Target, an FCP1 homology domain-containing protein from a viral metagenome: MEIRVDIDGTLCDYMDWDDAGEPVLESVFPRADVIDRVNELFDEGETIVIWTARVEGERAATEQQLRSFGVHYDRLEMGKPVFDLMIDDRARHPKDWLCGTAYGRPW

Starting nanobody, numbered sequentially along the chain: QVQLQESGGGLVQPGGSLRLSCAASGSISNILNMGWYRQTPGNQRELVATIFSDGPTYYADSLKGRFTISRENAENTVYLQMNSLKPEDTAIYYCKYQVERGPGTFPDYWGQGTQVTVSS

Predicted starting complex, target first:
Amino acid sequence: MEIRVDIDGTLCDYMDWDDAGEPVLESVFPRADVIDRVNELFDEGETIVIWTARVEGERAATEQQLRSFGVHYDRLEMGKPVFDLMIDDRARHPKDWLCGTAYGRPW
Amino acid sequence: QVQLQESGGGLVQPGGSLRLSCAASGSISNILNMGWYRQTPGNQRELVATIFSDGPTYYADSLKGRFTISRENAENTVYLQMNSLKPEDTAIYYCKYQVERGPGTFPDYWGQGTQVTVSS
């Protein structure tokens, strides 16, 4: 099964934001609970695609950050369209996903 | 071969404190993160806390403010300070190290577990 996983707000979060509402990048912290669950799915043989709104020029830094978090994945796809809200029958908010399934399947 | 061993478990009264430690029996390098997990009978292991090699920490939401993870860099030892212990904290506690052995190769090493019992 192909599972798409976001980075910012999903695999990591931020402690601080500036006056323009942008995250202070040095305040990033990894979400070990989400990372553990993604790695469990990867180890079970699912196809993990990291899908981020980050731009292609940030690919190398993004790959290094995912490596430092210890995230297992098959592909990294950059340039996910920016949106305010997604309503989709195949989407889960990471908090709902973790609370609804204690290390089980994503649905 | 590397083996992890937890210590510091035991019986404690509610409101008490324990400090768990986890040490490797061999040389281990390129650690990405170290963490603590716990397990009760009939349930899957649950994440308690993680410390990443570059400094960030993570704690399960239910433990906010009561537990502190820390590390000793020179010996690659991880600690879990557990304060204000409650009966629901009773479990076997395991340490885990995630190690990088090569590109895309991040094996886990698990400890043997140490029992923590919180009871009057």

Nothing here is measured in a laboratory: all structures and effects on binding are computed predictions.

## Variant 1

What happens when the starting binder, our first template, receives Leu32Tyr in CDR1 and Phe52Leu in CDR2?

Result: It is predicted to bind far worse, with no reliable placement on the target. In the template, binder Leu32 grazes target Arg67, Ser68 and Gly70, while binder Phe52 rests against target Pro30, Ala32 and Phe69. Losing that ring or crowding position 32 could each be responsible.

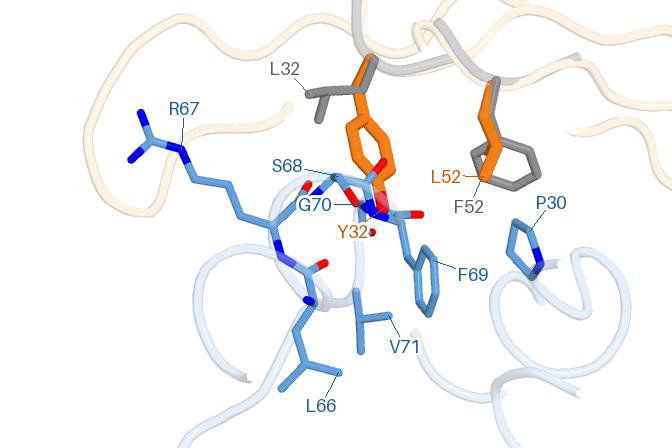
Leu32Tyr and Phe52Leu on the template's pose near target Pro30 and Arg67 to Gly70, with old side chains gray, new ones orange and target residues blue. Throughout, dashed lines are the polar contacts of just the one model drawn; the text goes by what most predictions agree on, which may be fewer bonds.

## Variant 2

How does Phe52Tyr fare together with Phe106Ile in CDR3?

Result: The pair comes out far behind in the prediction, and its pose is uncertain. Tyrosine keeps a ring at 52, but isoleucine removes the one lying against target Gly70 and His72. This variant cannot separate the two effects.

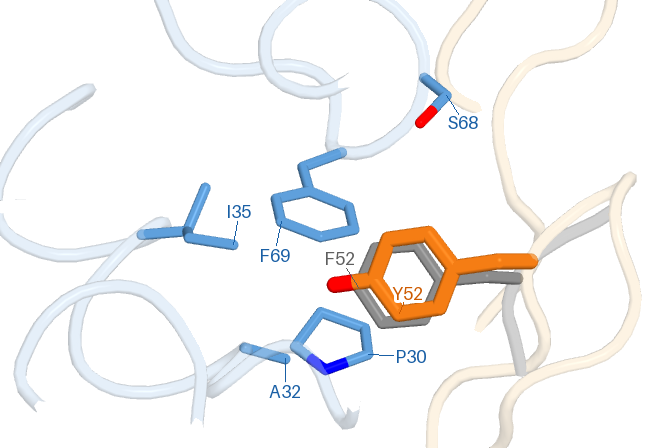
Phe52Tyr beside target Pro30, Ala32 and Phe69.

## Variant 3

What does Phe52Met do alone?

Result: This edit is expected to hurt greatly, and no dependable pose emerges. Methionine is hydrophobic but flexible, which suggests that the nonpolar patch of target Pro30, Ala32 and Phe69 favors a rigid, flat ring.

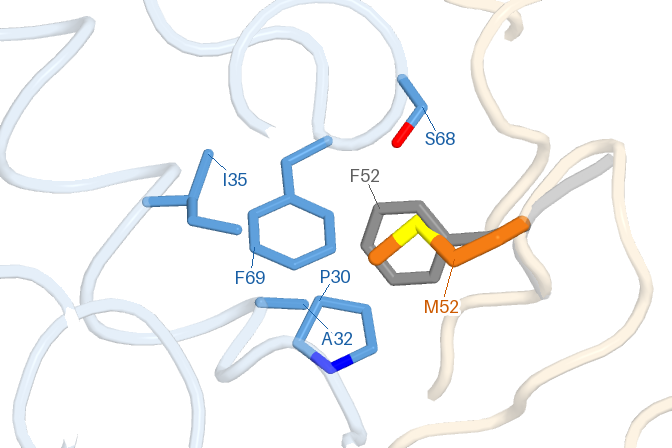
Phe52Met laid onto the template's pose, with target Pro30, Ala32 and Phe69.

## Variant 4

What is the effect of Thr50Ile in CDR2?

Result: The variant is far inferior by the score and cannot be placed with confidence. The template's Thr50 fits against Ala32 on a target helix. Isoleucine is larger and has no hydroxyl, so it may be too bulky for this spot.

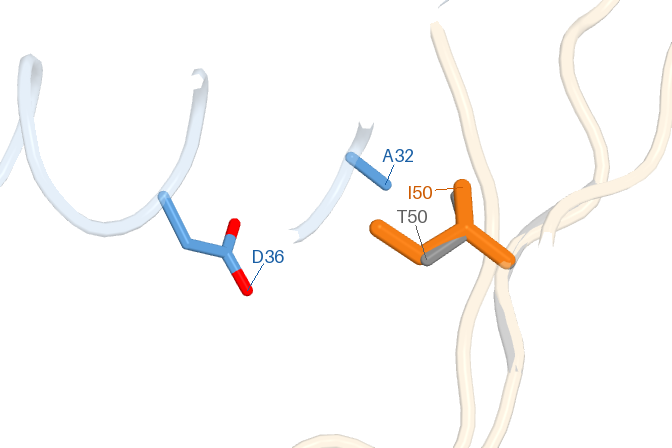
Thr50Ile laid onto the template's pose, near target Ala32 and Asp36.

## Variant 5

What follows from Leu32Val in CDR1 with Asp54Ile in CDR2?

Result: The variant is predicted to bind far better and becomes the template. Binder Asp54 only brushed target Ser68, whereas Ile54 nestles against both Ser68 and Phe69. Binder Val32 keeps leucine's light contacts and also grazes Phe69. Elsewhere, the backbone of binder Phe106 gains a hydrogen bond to target His72, while binder Glu100 loses its salt bridge to target Arg67.

Replacing a charge with a hydrophobic group beside Phe69 is a plausible source of the gain, although neither edit is tested alone.

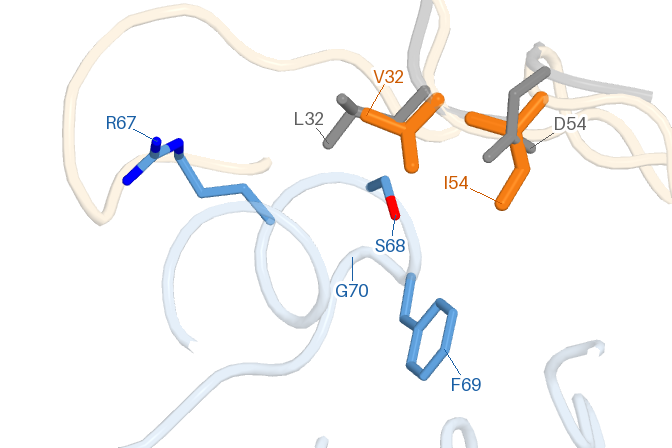
Leu32Val and Asp54Ile beside target Arg67, Ser68, Phe69 and Gly70.

## Variant 6

How does the new template respond to Pro107Glu in CDR3?

Result: The edit is expected to help, and it joins Val32 and Ile54 in the template. Neither proline nor glutamate makes a lasting target contact here, but the salt bridge between binder Glu100 and target Arg67 returns. The effect is probably indirect: removing proline's backbone constraint may let the loop position Glu100 more favorably.

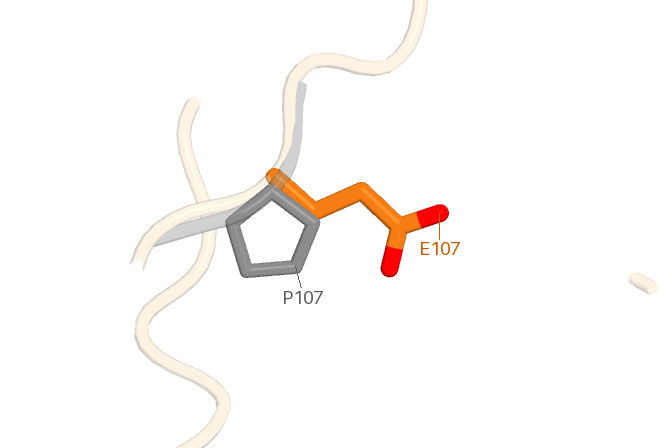
Pro107Glu, with no target residue near enough to draw.

## Variant 7

What does Glu100Gln in CDR3 change?

Result: It falls far behind the template in the prediction. Glutamate forms a salt bridge with target Arg67, which glutamine hardly reaches. Contact with target Phe29 also passes from binder Pro56 to Tyr58. Since the two side chains are similar in size, the lost negative charge is the likely cause.

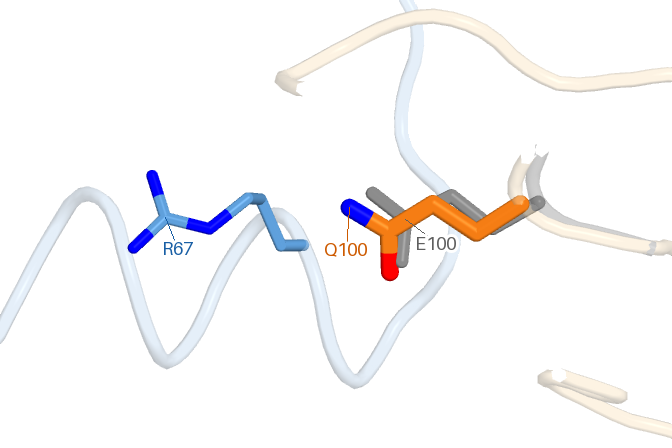
Glu100Gln beside target Arg67.

## Variant 8

How do Phe52Met and Thr57Met, both in CDR2, perform together?

Result: They are expected to hurt badly, leaving the pose unresolved. The ring against target Pro30, Ala32 and Phe69 is gone, while binder Thr57 had no stable contact to lose. Phe52Met alone was very costly on the starting template and may be enough to explain this outcome.

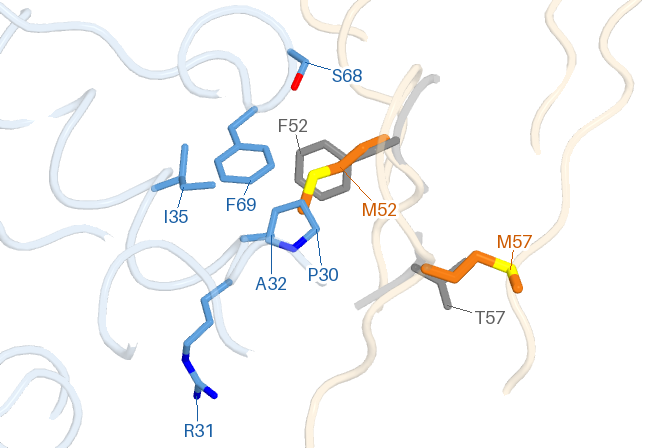
Phe52Met and Thr57Met laid onto the template's pose, near target Pro30, Arg31, Ala32 and Phe69.

## Variant 9

What comes of Val32Leu in CDR1 with Gln98Tyr in CDR3?

Result: Binding is predicted to be far worse, and no convincing pose is found. Binder Val32 lightly touches target Arg67 through Gly70, and binder Gln98 sits against Gly70, hydrogen bonding to its backbone. The starting design holds a pose with Leu32, so suspicion falls mainly on tyrosine, whose ring may not fit where the slender amide does.

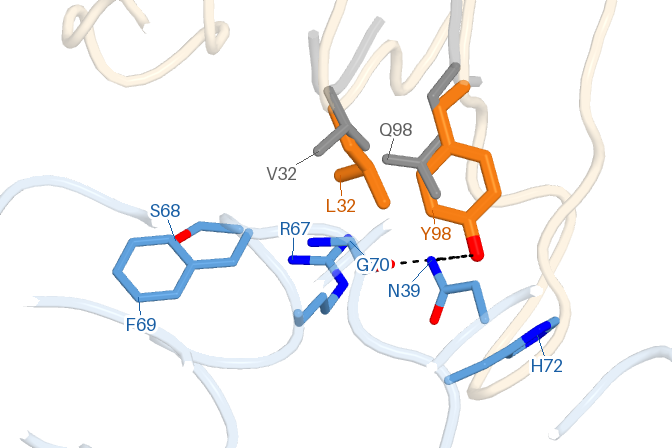
Val32Leu and Gln98Tyr near target Arg67, Ser68, Phe69, Gly70 and His72.

## Variant 10

What is the effect of Phe106Gln in CDR3?

Result: By the score, this variant is far inferior. The template's Phe106 covers target Arg67, Gly70 and His72. Glutamine still meets Gly70 and His72, and hydrogen bonds to the histidine, but no longer lies against Arg67. A polar contact apparently cannot replace the broad face of the ring.

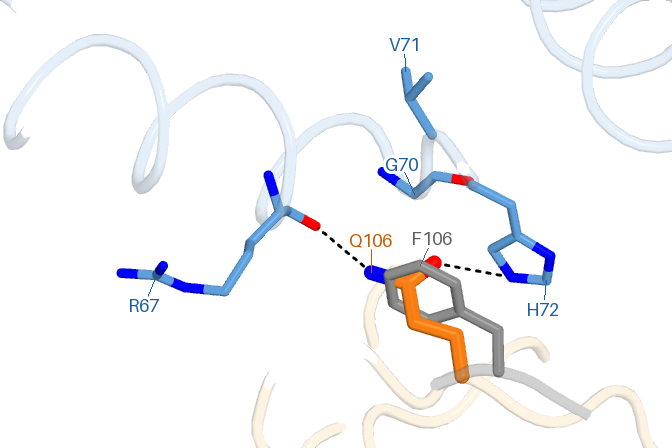
Phe106Gln with target Arg67, Gly70, Val71 and His72.

## Variant 11

What happens with Phe52Ser and Pro56Ile in CDR2?

Result: The combination comes out far behind in the prediction and lacks a trustworthy pose. Serine is too small to cover target Pro30, Ala32 and Phe69 as phenylalanine does. Isoleucine replaces a proline that rests on target Phe29 and Pro30 and may shape the loop. Either edit could contribute.

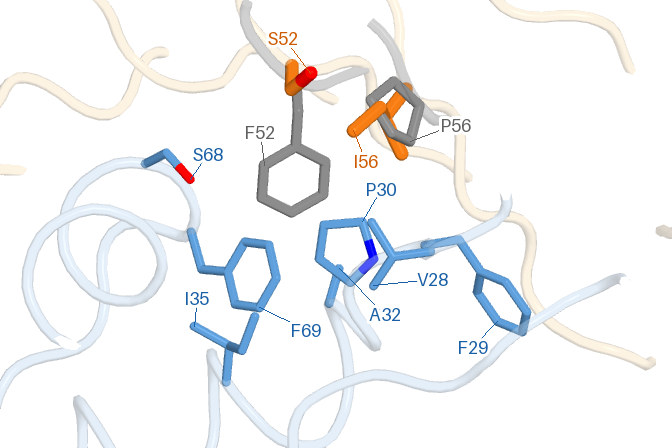
Phe52Ser and Pro56Ile laid onto the template's pose, near target Phe29, Pro30, Ala32 and Phe69.

## Variant 12

How does Phe52Leu in CDR2 fare with Phe106Arg in CDR3?

Result: This variant is predicted to bind far worse, and it docks differently. Binder Leu52 meets target Trp17 instead of Pro30, Ala32 and Phe69. Binder Arg106 forms a salt bridge with target Glu58, away from Arg67, Gly70 and His72. Removing both rings seems to undo the original fit, and the new contacts do not compensate.

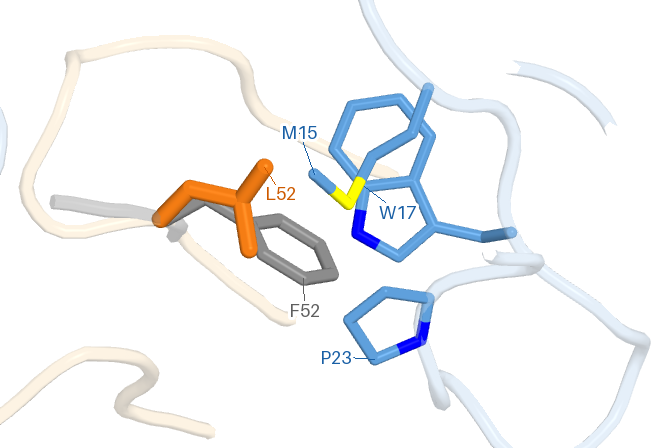
Phe52Leu near target Met15, Trp17 and Pro23, with the template overlaid on the variant's pose.

## Variant 13

What do Asn33Ser in CDR1 and Thr50Ser in CDR2 do?

Result: The pair is inferior by the score. Binder residue 33 loses its faint contact with target Phe69, and Ser50 only skims target Ala32, where threonine sat snugly. The missing methyl group may leave a gap, though the edits share the outcome. Taken with Thr50Ile, this suggests threonine is about the size that fits.

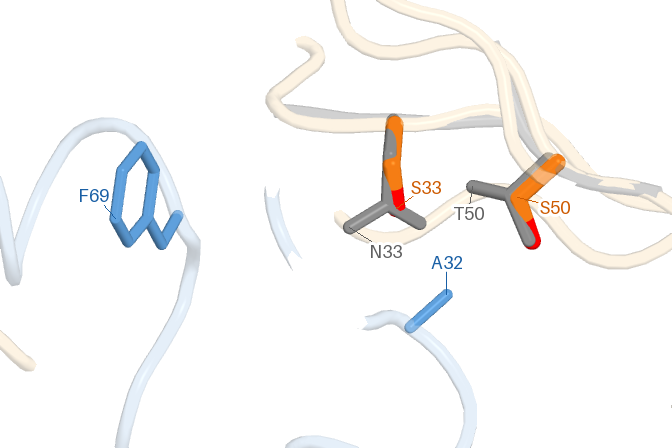
Asn33Ser and Thr50Ser near target Ala32 and Phe69.

## Variant 14

What follows from Pro103Trp and Phe106Leu in CDR3?

Result: Together they are expected to hurt considerably. Binder Pro103 grazes target Arg67, but tryptophan finds no regular partner. Binder Leu106 keeps target Gly70 and His72 and adds Val71, yet loses Arg67, while binder Val32 settles closer to target Ser68. Losing cover over Arg67 echoes Phe106Gln, although replacing the proline could also disturb the loop.

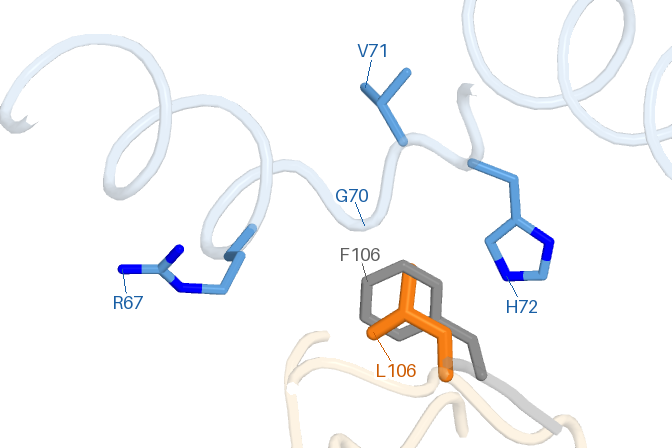
Phe106Leu with target Arg67, Gly70, Val71 and His72.

## Variant 15

How does Thr57Asp in CDR2 affect the design?

Result: The prediction puts it far behind. Neither residue makes sustained contact with the target, though nearby binder Ile54 loses its packing against target Ser68. Aspartate may shift CDR2, but the contacts do not explain so large a drop.

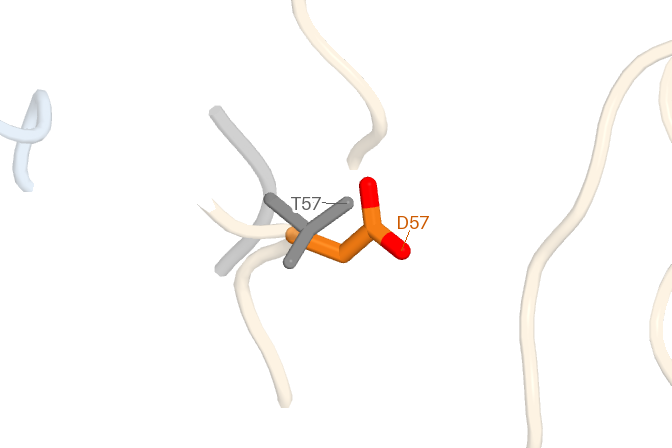
Thr57Asp, with no target residue within drawing range.

## Variant 16

What does Pro56Thr in CDR2 change?

Result: It is predicted to bind worse. Proline lies against Phe29 and Pro30 on a target strand, whereas threonine keeps only Phe29. Binder Ile54 also slips from target Ser68. Proline probably both supplies a nonpolar surface and holds the loop in shape.

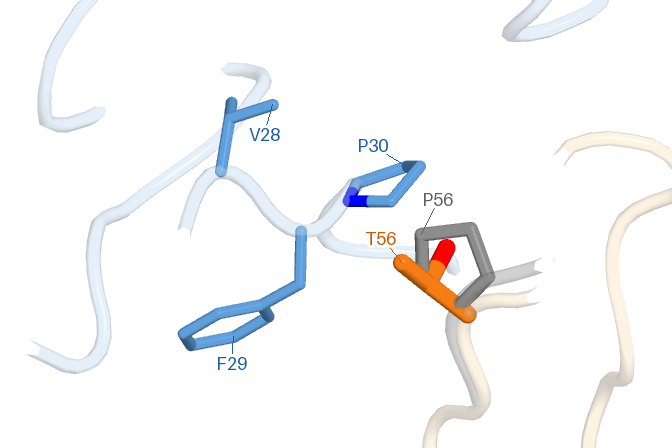
Pro56Thr beside target Val28, Phe29 and Pro30.

## Variant 17

What does Phe52Tyr do alone?

Result: It comes out about level in the prediction, and the template keeps Phe52. Tyrosine rests against the same target residues, Pro30, Ala32 and Phe69, so the ring appears to matter and the hydroxyl to be tolerated. This points to Phe106Ile as the likelier problem in variant 2, although that variant had a different template.

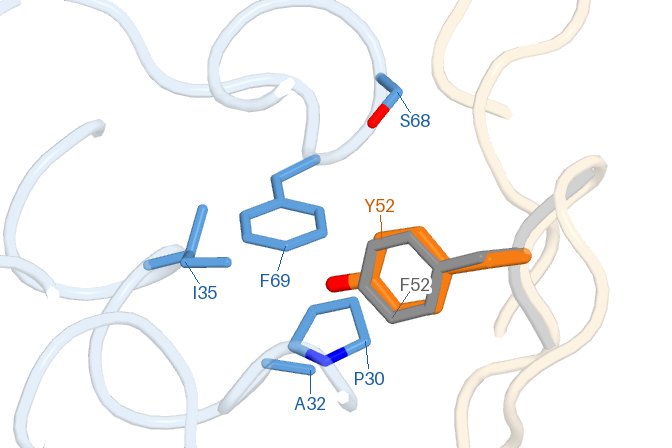
Phe52Tyr with target Pro30, Ala32 and Phe69.

## Variant 18

What happens with Ile54Asp in CDR2 and Gln98Arg in CDR3?

Result: The variant is far inferior by the score, with no secure placement. Aspartate replaces the hydrophobic group against target Ser68 and Phe69, and arginine replaces the amide bonded to the backbone of target Gly70. The starting design holds a pose despite Asp54, so the long, charged Arg98 probably adds to the damage.

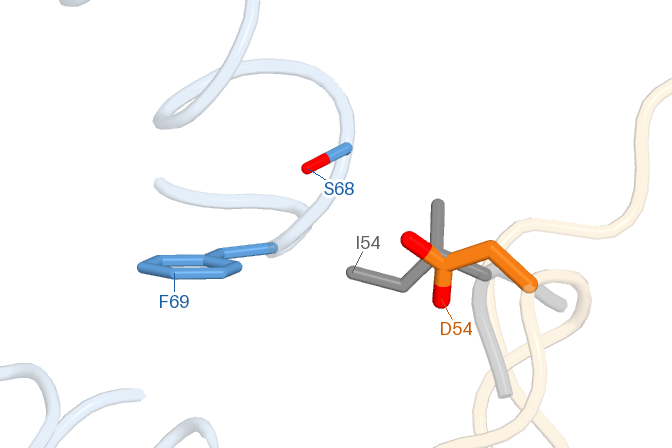
Ile54Asp laid onto the template's pose, beside target Ser68 and Phe69.

## What the predictions favor

The best design overall is variant 6, carrying Leu32Val, Asp54Ile and Pro107Glu. It is predicted to bind far better than the start, with a confidently modelled interface.

Final sequence: QVQLQESGGGLVQPGGSLRLSCAASGSISNIVNMGWYRQTPGNQRELVATIFSIGPTYYADSLKGRFTISRENAENTVYLQMNSLKPEDTAIYYCKYQVERGPGTFEDYWGQGTQVTVSS

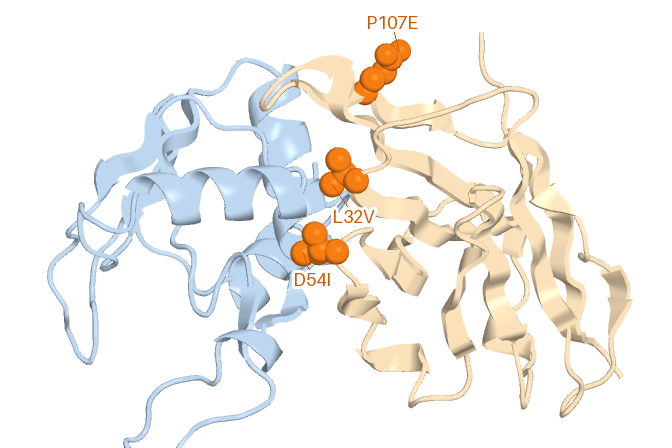
The whole final complex, with the target pale blue, the binder pale orange and side chains that differ from the start as orange spheres.

In CDR2, the predictions favor an aromatic ring at binder position 52, phenylalanine or tyrosine, over target Pro30, Ala32 and Phe69. Around it they favor a compact Thr50 against target Ala32, Pro56 against target Phe29 and Pro30, and a hydrophobic Ile54 against target Ser68 and Phe69, whose benefit is seen together with Val32 in CDR1.

In CDR3, they favor a negative charge at 100 for target Arg67, the amide of Gln98 for the backbone of target Gly70, and Phe106 across target Arg67, Gly70 and His72. Glu107 appears to help indirectly.

Other binder residues hold the target helix bearing Ala32: Tyr37 and Lys96 make a hydrogen bond and a salt bridge, respectively, with target Asp36, Tyr58 hydrogen bonds to target Asp33, and Leu47 lies against target Ala32 and Asp33. None of these is edited, so their importance is inferred from the modelled contacts alone.

The predictions argue against nonaromatic residues at 52 or 106, extra bulk at 50, neutralizing Glu100 and replacing Pro56. Large side chains at 98 are also suspect, though tried only alongside other edits. Aspartate at 57 is best avoided too, even though that position makes no steady contact with the target.